# Interface substitutions in a minibinder against a Cellulomonas RidA family protein

Target, a RidA family protein from Cellulomonas (possibly one domain of it): MTTDEPVWSEPQPVPDGTWHRTATVRCAHRGCPDGTLVVNVMTKEDGPVPPSTQALVTHVGATAREVLDDALAYLVATARADPSSVGLDGDAVVEVALVELSLVVDESDEWLVHVGECPFPAADPYGIAVRMRGLQPVGLELLEDVQEL

Starting minibinder, 75 residues: MMVELSRERLPDGYTIRQIYANLDDDGNIIAAYRMETRYPPDGRAPRARFHLLELNEDGELVRESFIGEREAEAR

In silico complex, binder last:
Amino acid sequence: MTTDEPVWSEPQPVPDGTWHRTATVRCAHRGCPDGTLVVNVMTKEDGPVPPSTQALVTHVGATAREVLDDALAYLVATARADPSSVGLDGDAVVEVALVELSLVVDESDEWLVHVGECPFPAADPYGIAVRMRGLQPVGLELLEDVQEL
Amino acid sequence: MMVELSRERLPDGYTIRQIYANLDDDGNIIAAYRMETRYPPDGRAPRARFHLLELNEDGELVRESFIGEREAEAR
């Protein structure tokens, strides 16, 4: 069985002194435009990607469709169980049809499935992320902290 | 070479938005980033949120992608 090898970009410095690169994997999921999934990888150094980070990206890439479905199912289930947690009324229809997915990975033991174009009010304007540990969804990350008070 | 293209304070009074670009030797933009650093008035640690900015040939923004958020250094 040939697993996808991620296609890595060159590292670029980011203003906070970390380094950004992308790993691109093939993914036939409705949230992956052009059949690709972009994994944003942040590291402390511009050298080789740490082995554990590289192993995570490779493993996620090999199971990407299932991982993305699990993350979306978690998002929907969480929103249905507590609609106000994502800014929905208690009788709102909870569905996530057209989304734009990407991954955010750093050197920690948790990573994110970023759900762009998410229709929930709490996702305006930056989306919602599903926090992952290994391949398990463990929470939601609301990205709305630039709210006017 | 990384250069700061802009800096502004957001209307909440405690978030600073900065746009950065990495340039090649010819001055072309290789990558552009938006960093928004929030300095909460209640003394919680500041946090920076990062987006990758994709620009067209005219320098206009065509897509942005969330790429991370982390604790920032105090000012």

The site included a largely nonpolar target stretch, Pro13–Val14–Pro15, flanked by Gln12 and Asp16. It continued across strands bearing His20, Asn40, Met42 and His114 to the Tyr126 loop and an acidic C-terminal segment, where Glu141, Glu144 and Asp145 surround Leu143.

All structures were computer models, and their effects on binding were predicted, not measured. Each design was made from and compared with the parent, the best design up to that point.

## Tyr20Trp

Binder Tyr20, in strand 2, rested against target Pro15. Under Tyr20Trp, the predicted affinity rose, and this design became the parent. Tryptophan kept the same partner and may have covered the proline more fully, although polar contacts elsewhere also rearranged.

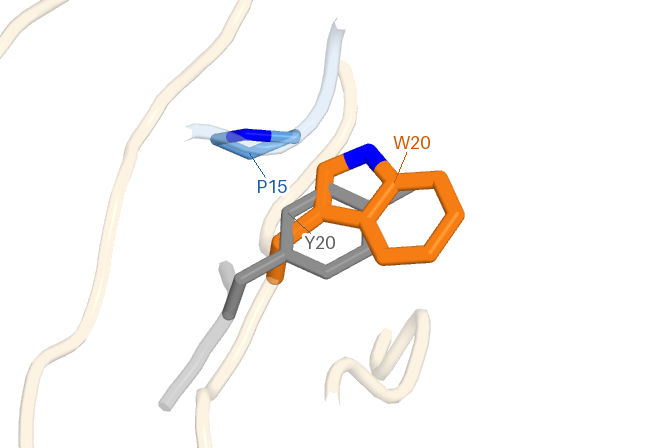
Tyr20Trp beside target Pro15, with the old side chain gray, the new one orange and target residues blue. These views use one predicted model apiece and draw its polar contacts as dashes; the discussion ignores those that don't recur across predictions.

## Ile67Gln + Arg70His

In binder strand 5, Ile67 contacted target His20, Asn40 and Met42, while Arg70 formed a salt bridge with target Asp16 and a hydrogen bond with Thr18. Ile67Gln + Arg70His made predicted binding weaker. In a shifted pose, Gln67 retained only target His20, and His70 touched Asp16 without pairing charges. Either loss could have been responsible.

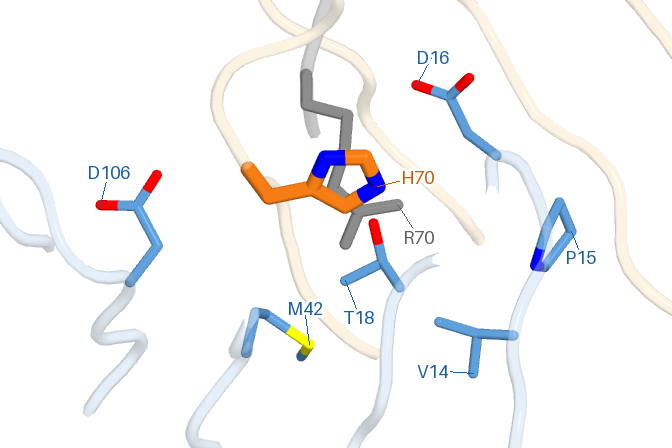
Arg70His with target Asp16, Thr18, Met42 and Asp106.

## Met2Tyr + Tyr33Ile + Arg49Tyr

Binder Met2 (strand 1) and Tyr33 (strand 3) covered target Pro13–Pro15, and Arg49 (strand 4) reached target Leu143 and the Glu144 backbone. The binder with Met2Tyr + Tyr33Ile + Arg49Tyr was a far weaker predicted hit than the parent. It docked differently, with Tyr2 and Ile33 at target Tyr126 and Tyr49 lacking a stable partner, suggesting that its hold on the proline stretch had been disrupted.

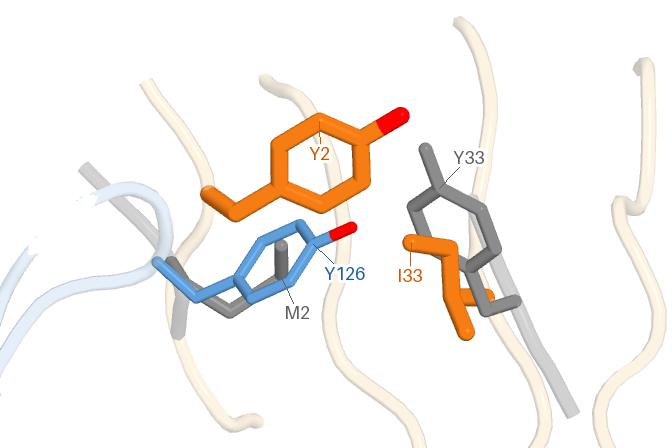
Tyr33Ile and Met2Tyr near target Tyr126, with the parent superimposed on the new pose.

## Glu36Asp + Arg63Ser + Ile67Val

Binder Glu36 (strand 3) lay near the similarly charged target Asp145, Arg63 (strand 5) had no consistent partner, and Ile67 touched target His20, Asn40 and Met42. Carrying Glu36Asp + Arg63Ser + Ile67Val, the binder formed a far weaker modelled interaction than the parent. Asp36 and Ser63 made no lasting contacts, and Val67 fell short of target Met42. Lost hydrophobic packing plausibly contributed, but no substitution was isolated.

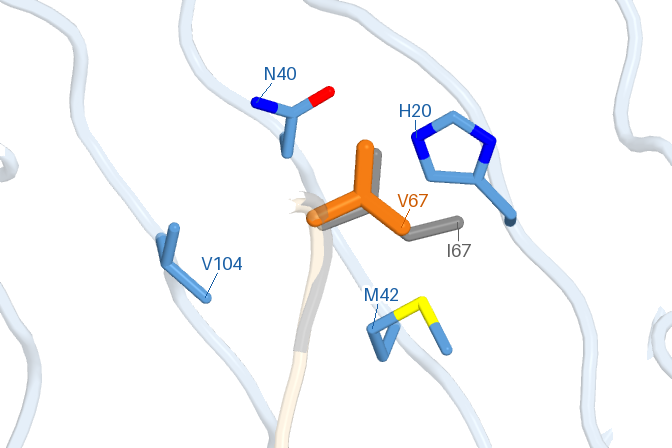
Ile67Val with target His20, Asn40, Met42 and Val104.

## Met35His

Binder Met35, in strand 3, only grazed target Pro15 and Asp16. With Met35His, the binder was expected to bind much less avidly. Histidine still brushed Pro15, and binder Glu69 approached the negative charge of target Glu141, but these small changes did not explain so large an effect.

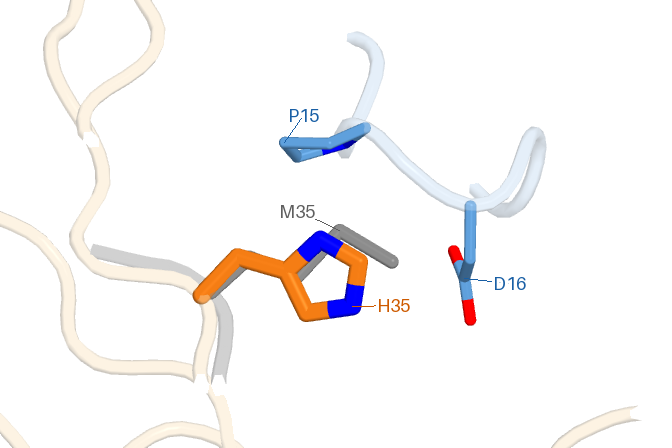
Met35His with target Pro15 and Asp16.

## Met2Leu + Arg34Glu

Binder Met2 lay along target Pro13–Pro15, and Arg34 (strand 3) leaned on target Tyr126. Under Met2Leu + Arg34Glu, the computed affinity fell. Leu2 preserved the methionine's contacts, whereas Glu34 left Tyr126 and binder Arg17 lost its salt bridge to target Asp145. Added negative charge may have suited this acidic target poorly.

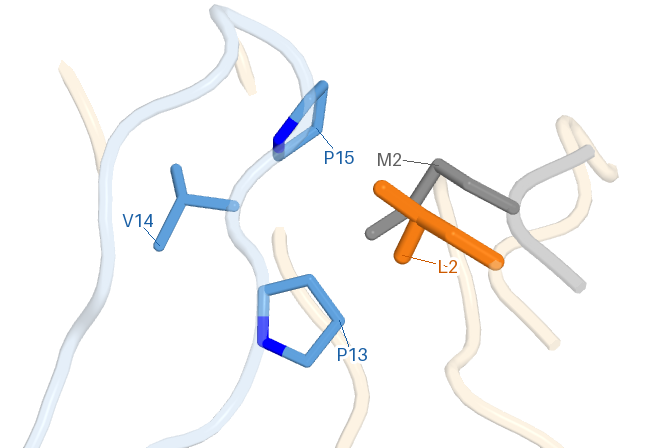
Met2Leu with target Pro13, Val14 and Pro15.

## Leu10His + Ile67Tyr + Glu69Asp

Binder loop residue Leu10 touched target Val146, Ile67 occupied the target's Met42 patch, and Glu69 (strand 5) skimmed target Leu143. Leu10His + Ile67Tyr + Glu69Asp weakened predicted binding. As the pose shifted, His10 added a hydrogen bond to the target Gln147 backbone, and Asp69 met target Leu112. Tyr67 exchanged target Asn40 and Met42 for Val14, perhaps because its ring did not fit the isoleucine's place.

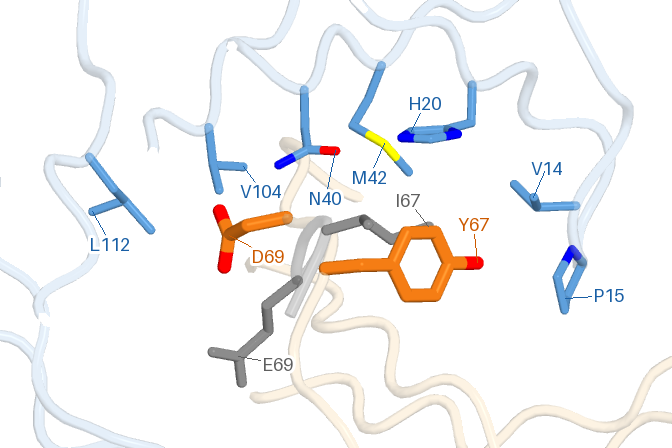
Ile67Tyr and Glu69Asp with target Val14, His20, Asn40, Met42 and Leu112.

## His51Ser + Ser65Ala + Phe66Gln

Binder His51 (strand 4) contacted target Tyr126. In strand 5, Ser65 had no regular partner, and Phe66 covered target Val104, Leu112, His114 and Leu143. His51Ser + Ser65Ala + Phe66Gln gave a much weaker predicted hit than the parent. The binder could not be placed reliably, possibly because replacing two rings with polar side chains removed too much packing surface.

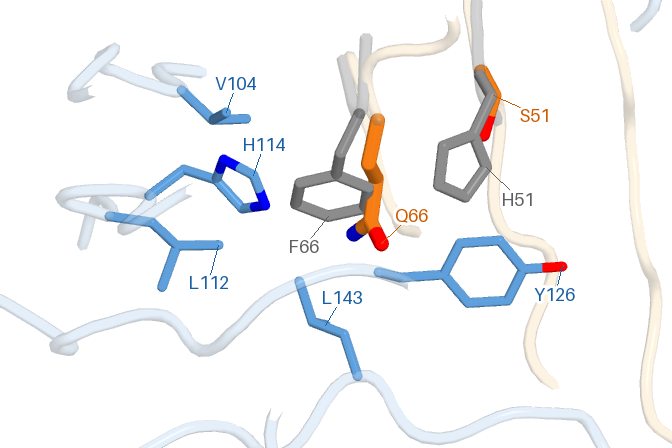
Phe66Gln and His51Ser superimposed on the parent's pose, with target Val104, Leu112, His114, Tyr126 and Leu143.

## Trp20Tyr + Arg34Gln

Binder Trp20 sat on target Pro15, and Arg34 on target Tyr126. Carrying Trp20Tyr + Arg34Gln, the binder formed a predicted interaction that roughly matched that of the parent, which was retained. Tyr20 kept Pro15, while Gln34 lost Tyr126. That arginine contact therefore appeared dispensable, and the tryptophan's earlier advantage either depended on context or was matched by a gain from Gln34.

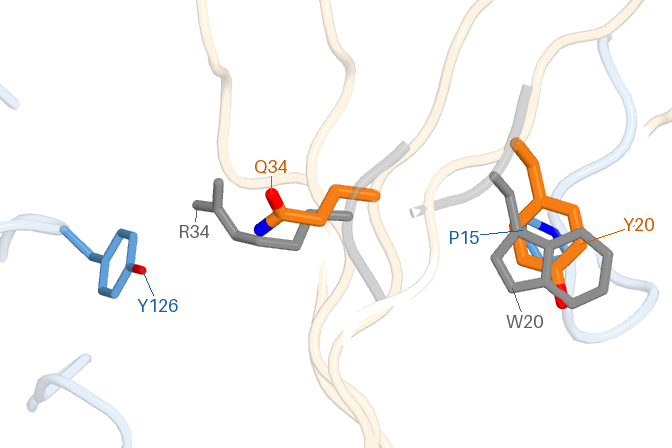
Trp20Tyr and Arg34Gln with target Pro15 and Tyr126.

## Met2Gln + Arg49Leu + Leu52Phe

Binder Met2 contacted target Pro13–Pro15, Arg49 engaged target Leu143 and Glu144, and Leu52 (strand 4) scarcely reached target His20. With Met2Gln + Arg49Leu + Leu52Phe, the binder was predicted to bind more avidly, and all three were carried forward. In a shifted pose, Gln2 hydrogen-bonded to the target Pro13 backbone, Leu49 lay against target Tyr126 and Leu143, and Phe52 spanned target His20 and Thr22. Binder Asn22 also regained hydrogen bonds to target Gln12 and Pro13. Backbone recognition and broader packing may both have helped.

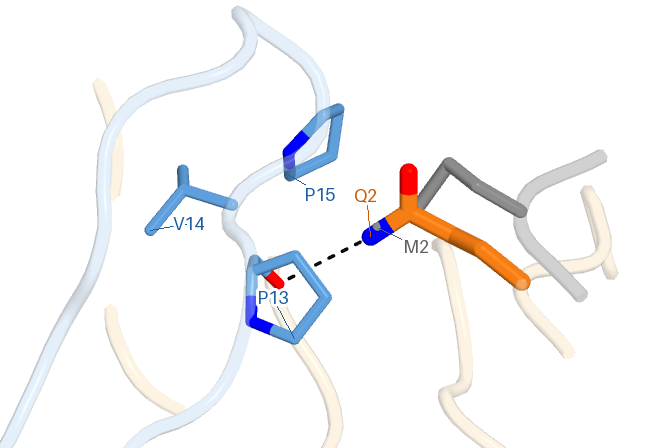
Met2Gln with target Pro13, Val14 and Pro15.

## Tyr33Thr + Phe50Lys

Binder Tyr33 and Phe50 (strand 4) both covered target Val14 and Pro15, and the tyrosine hydrogen-bonded to target His20. Under Tyr33Thr + Phe50Lys, the modelled affinity dropped. Thr33 reached only Pro15, and Lys50 formed a salt bridge with target Asp16, which apparently could not replace the aromatic packing.

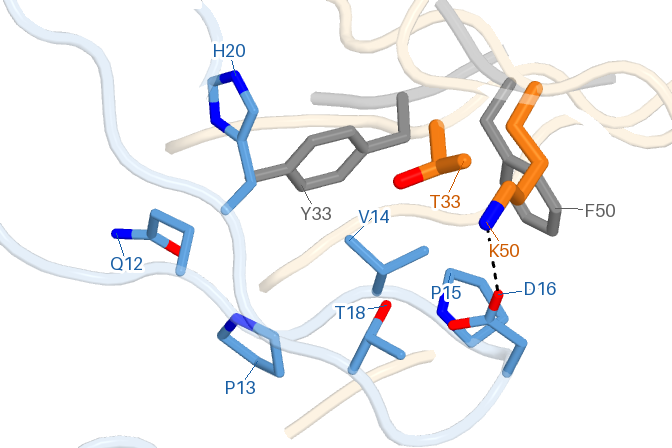
Tyr33Thr and Phe50Lys with target Val14, Pro15, Asp16 and His20.

## Ala45Gln + Glu69Arg

Binder loop residue Ala45 made no persistent contact, and Glu69 lay at the edge of target Leu143. Ala45Gln + Glu69Arg made predicted binding stronger, giving a new parent. Arg69 formed salt bridges with target Glu141 and Asp145 and hydrogen bonds with the Leu142 and Leu143 backbone. Charge complementarity was a plausible explanation, since Gln45 remained unengaged, but neither substitution was tested alone.

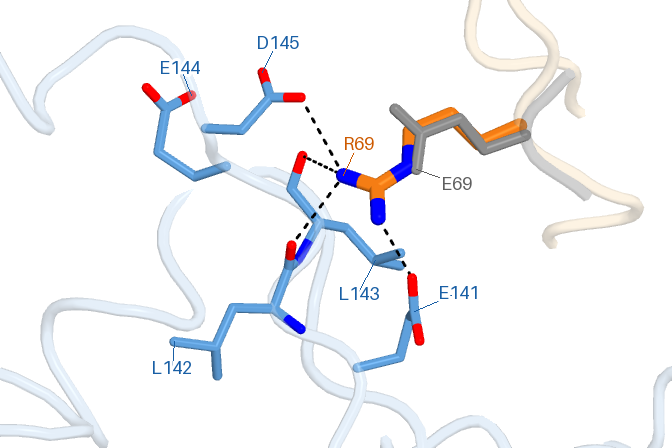
Glu69Arg with target Glu141 through Asp145.

## Glu36Leu

In this parent, binder Glu36 both touched and hydrogen-bonded to target Tyr126. The binder with Glu36Leu was a weaker computed hit. Leucine kept the packing but could not accept the hydrogen bond, and binder Arg38 lost a salt bridge to target Glu144. The position therefore seemed to favor a polar partner for Tyr126.

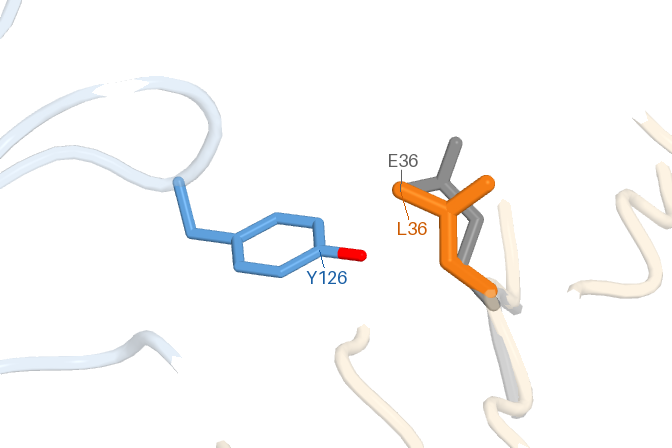
Glu36Leu with target Tyr126.

## Leu49Gly

Binder Leu49 also rested on target Tyr126. Carrying Leu49Gly, the binder formed a weaker predicted interaction than the parent. Glycine offered no side chain to the ring, and binder Arg44 lost hydrogen bonds to the target's C-terminal backbone. Glycine's flexibility may also have loosened strand 4.

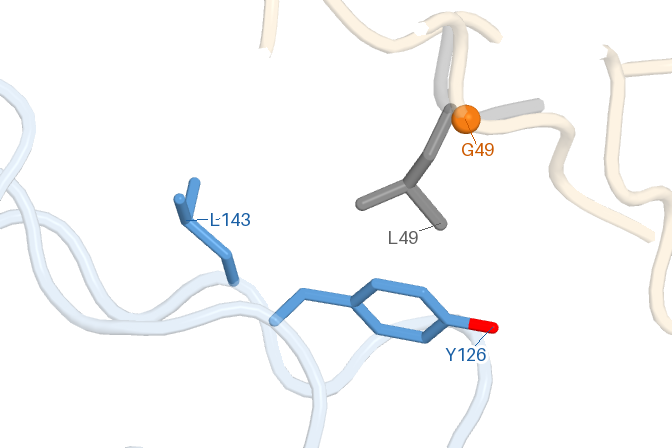
Leu49Gly with target Tyr126 and Leu143.

## Phe66Arg

Binder Phe66 lay against target His114 and Leu143. With Phe66Arg, the binder was expected to bind far less avidly. Arginine kept both partners and added a salt bridge to target Glu141, but the pose shifted and binder Arg38 lost target Glu144 and Val146. This patch probably suited a flat, nonpolar ring better than a charge, despite the nearby acids.

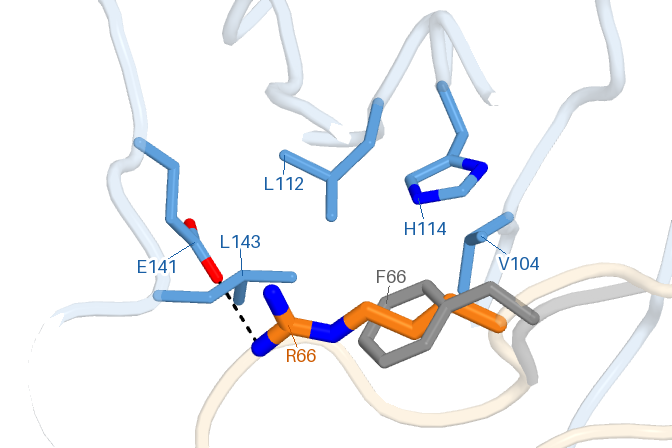
Phe66Arg with target Val104, Leu112, His114, Glu141 and Leu143.

## Phe52Leu

Binder Phe52 bridged target His20 and Thr22. Under the reversion Phe52Leu, the predicted affinity declined. Leucine retained His20 but missed Thr22. This single substitution showed that Phe52 contributed in its own right, probably through the ring's longer reach.

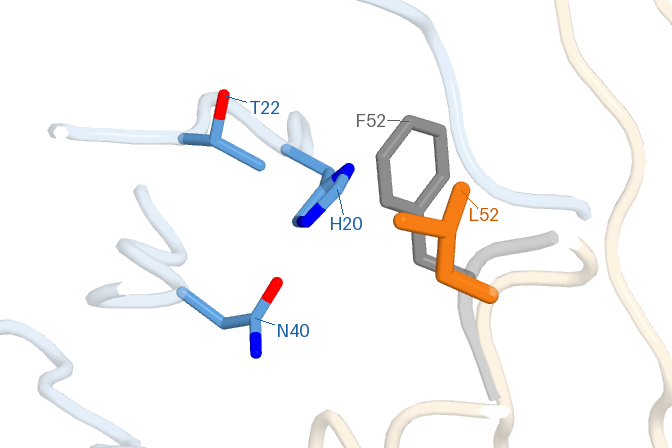
Phe52Leu with target His20, Thr22 and Asn40.

## Final design and interface preferences

The best design carried Met2Gln + Tyr20Trp + Ala45Gln + Arg49Leu + Leu52Phe + Glu69Arg and was predicted to bind far better than the starting minibinder, with a confidently modelled interface.

Final sequence: MQVELSRERLPDGYTIRQIWANLDDDGNIIAAYRMETRYPPDGRQPRALFHFLELNEDGELVRESFIGRREAEAR

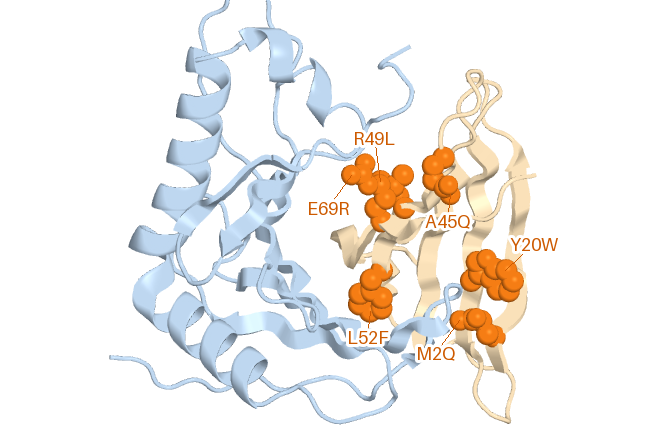
The final complex, with the target pale blue, the binder pale orange and side chains that differ from the start as orange spheres.

Along target Gln12–Asp16, the predictions favored aromatic cover from binder Tyr33, Phe50 and a ring at position 20, with the amides Gln2 and Asn22 bonding to the target backbone. Across the target's strands, they favored hydrophobic binder residues: Phe52 over His20 and Thr22, Phe66 over His114 and neighboring Leu143, and Ile67 reaching Met42, although position 67 was only varied in combinations. Target Tyr126 was best served by binder Leu49 for packing and Glu36 for hydrogen bonding, and the acidic C-terminal segment was met by binder arginines 38, 44, 47 and 69.

The predictions argued against shrinking the hydrophobic side chains, placing histidine at binder position 35, or trading interface rings for polar or charged residues, even where the trade gained a salt bridge.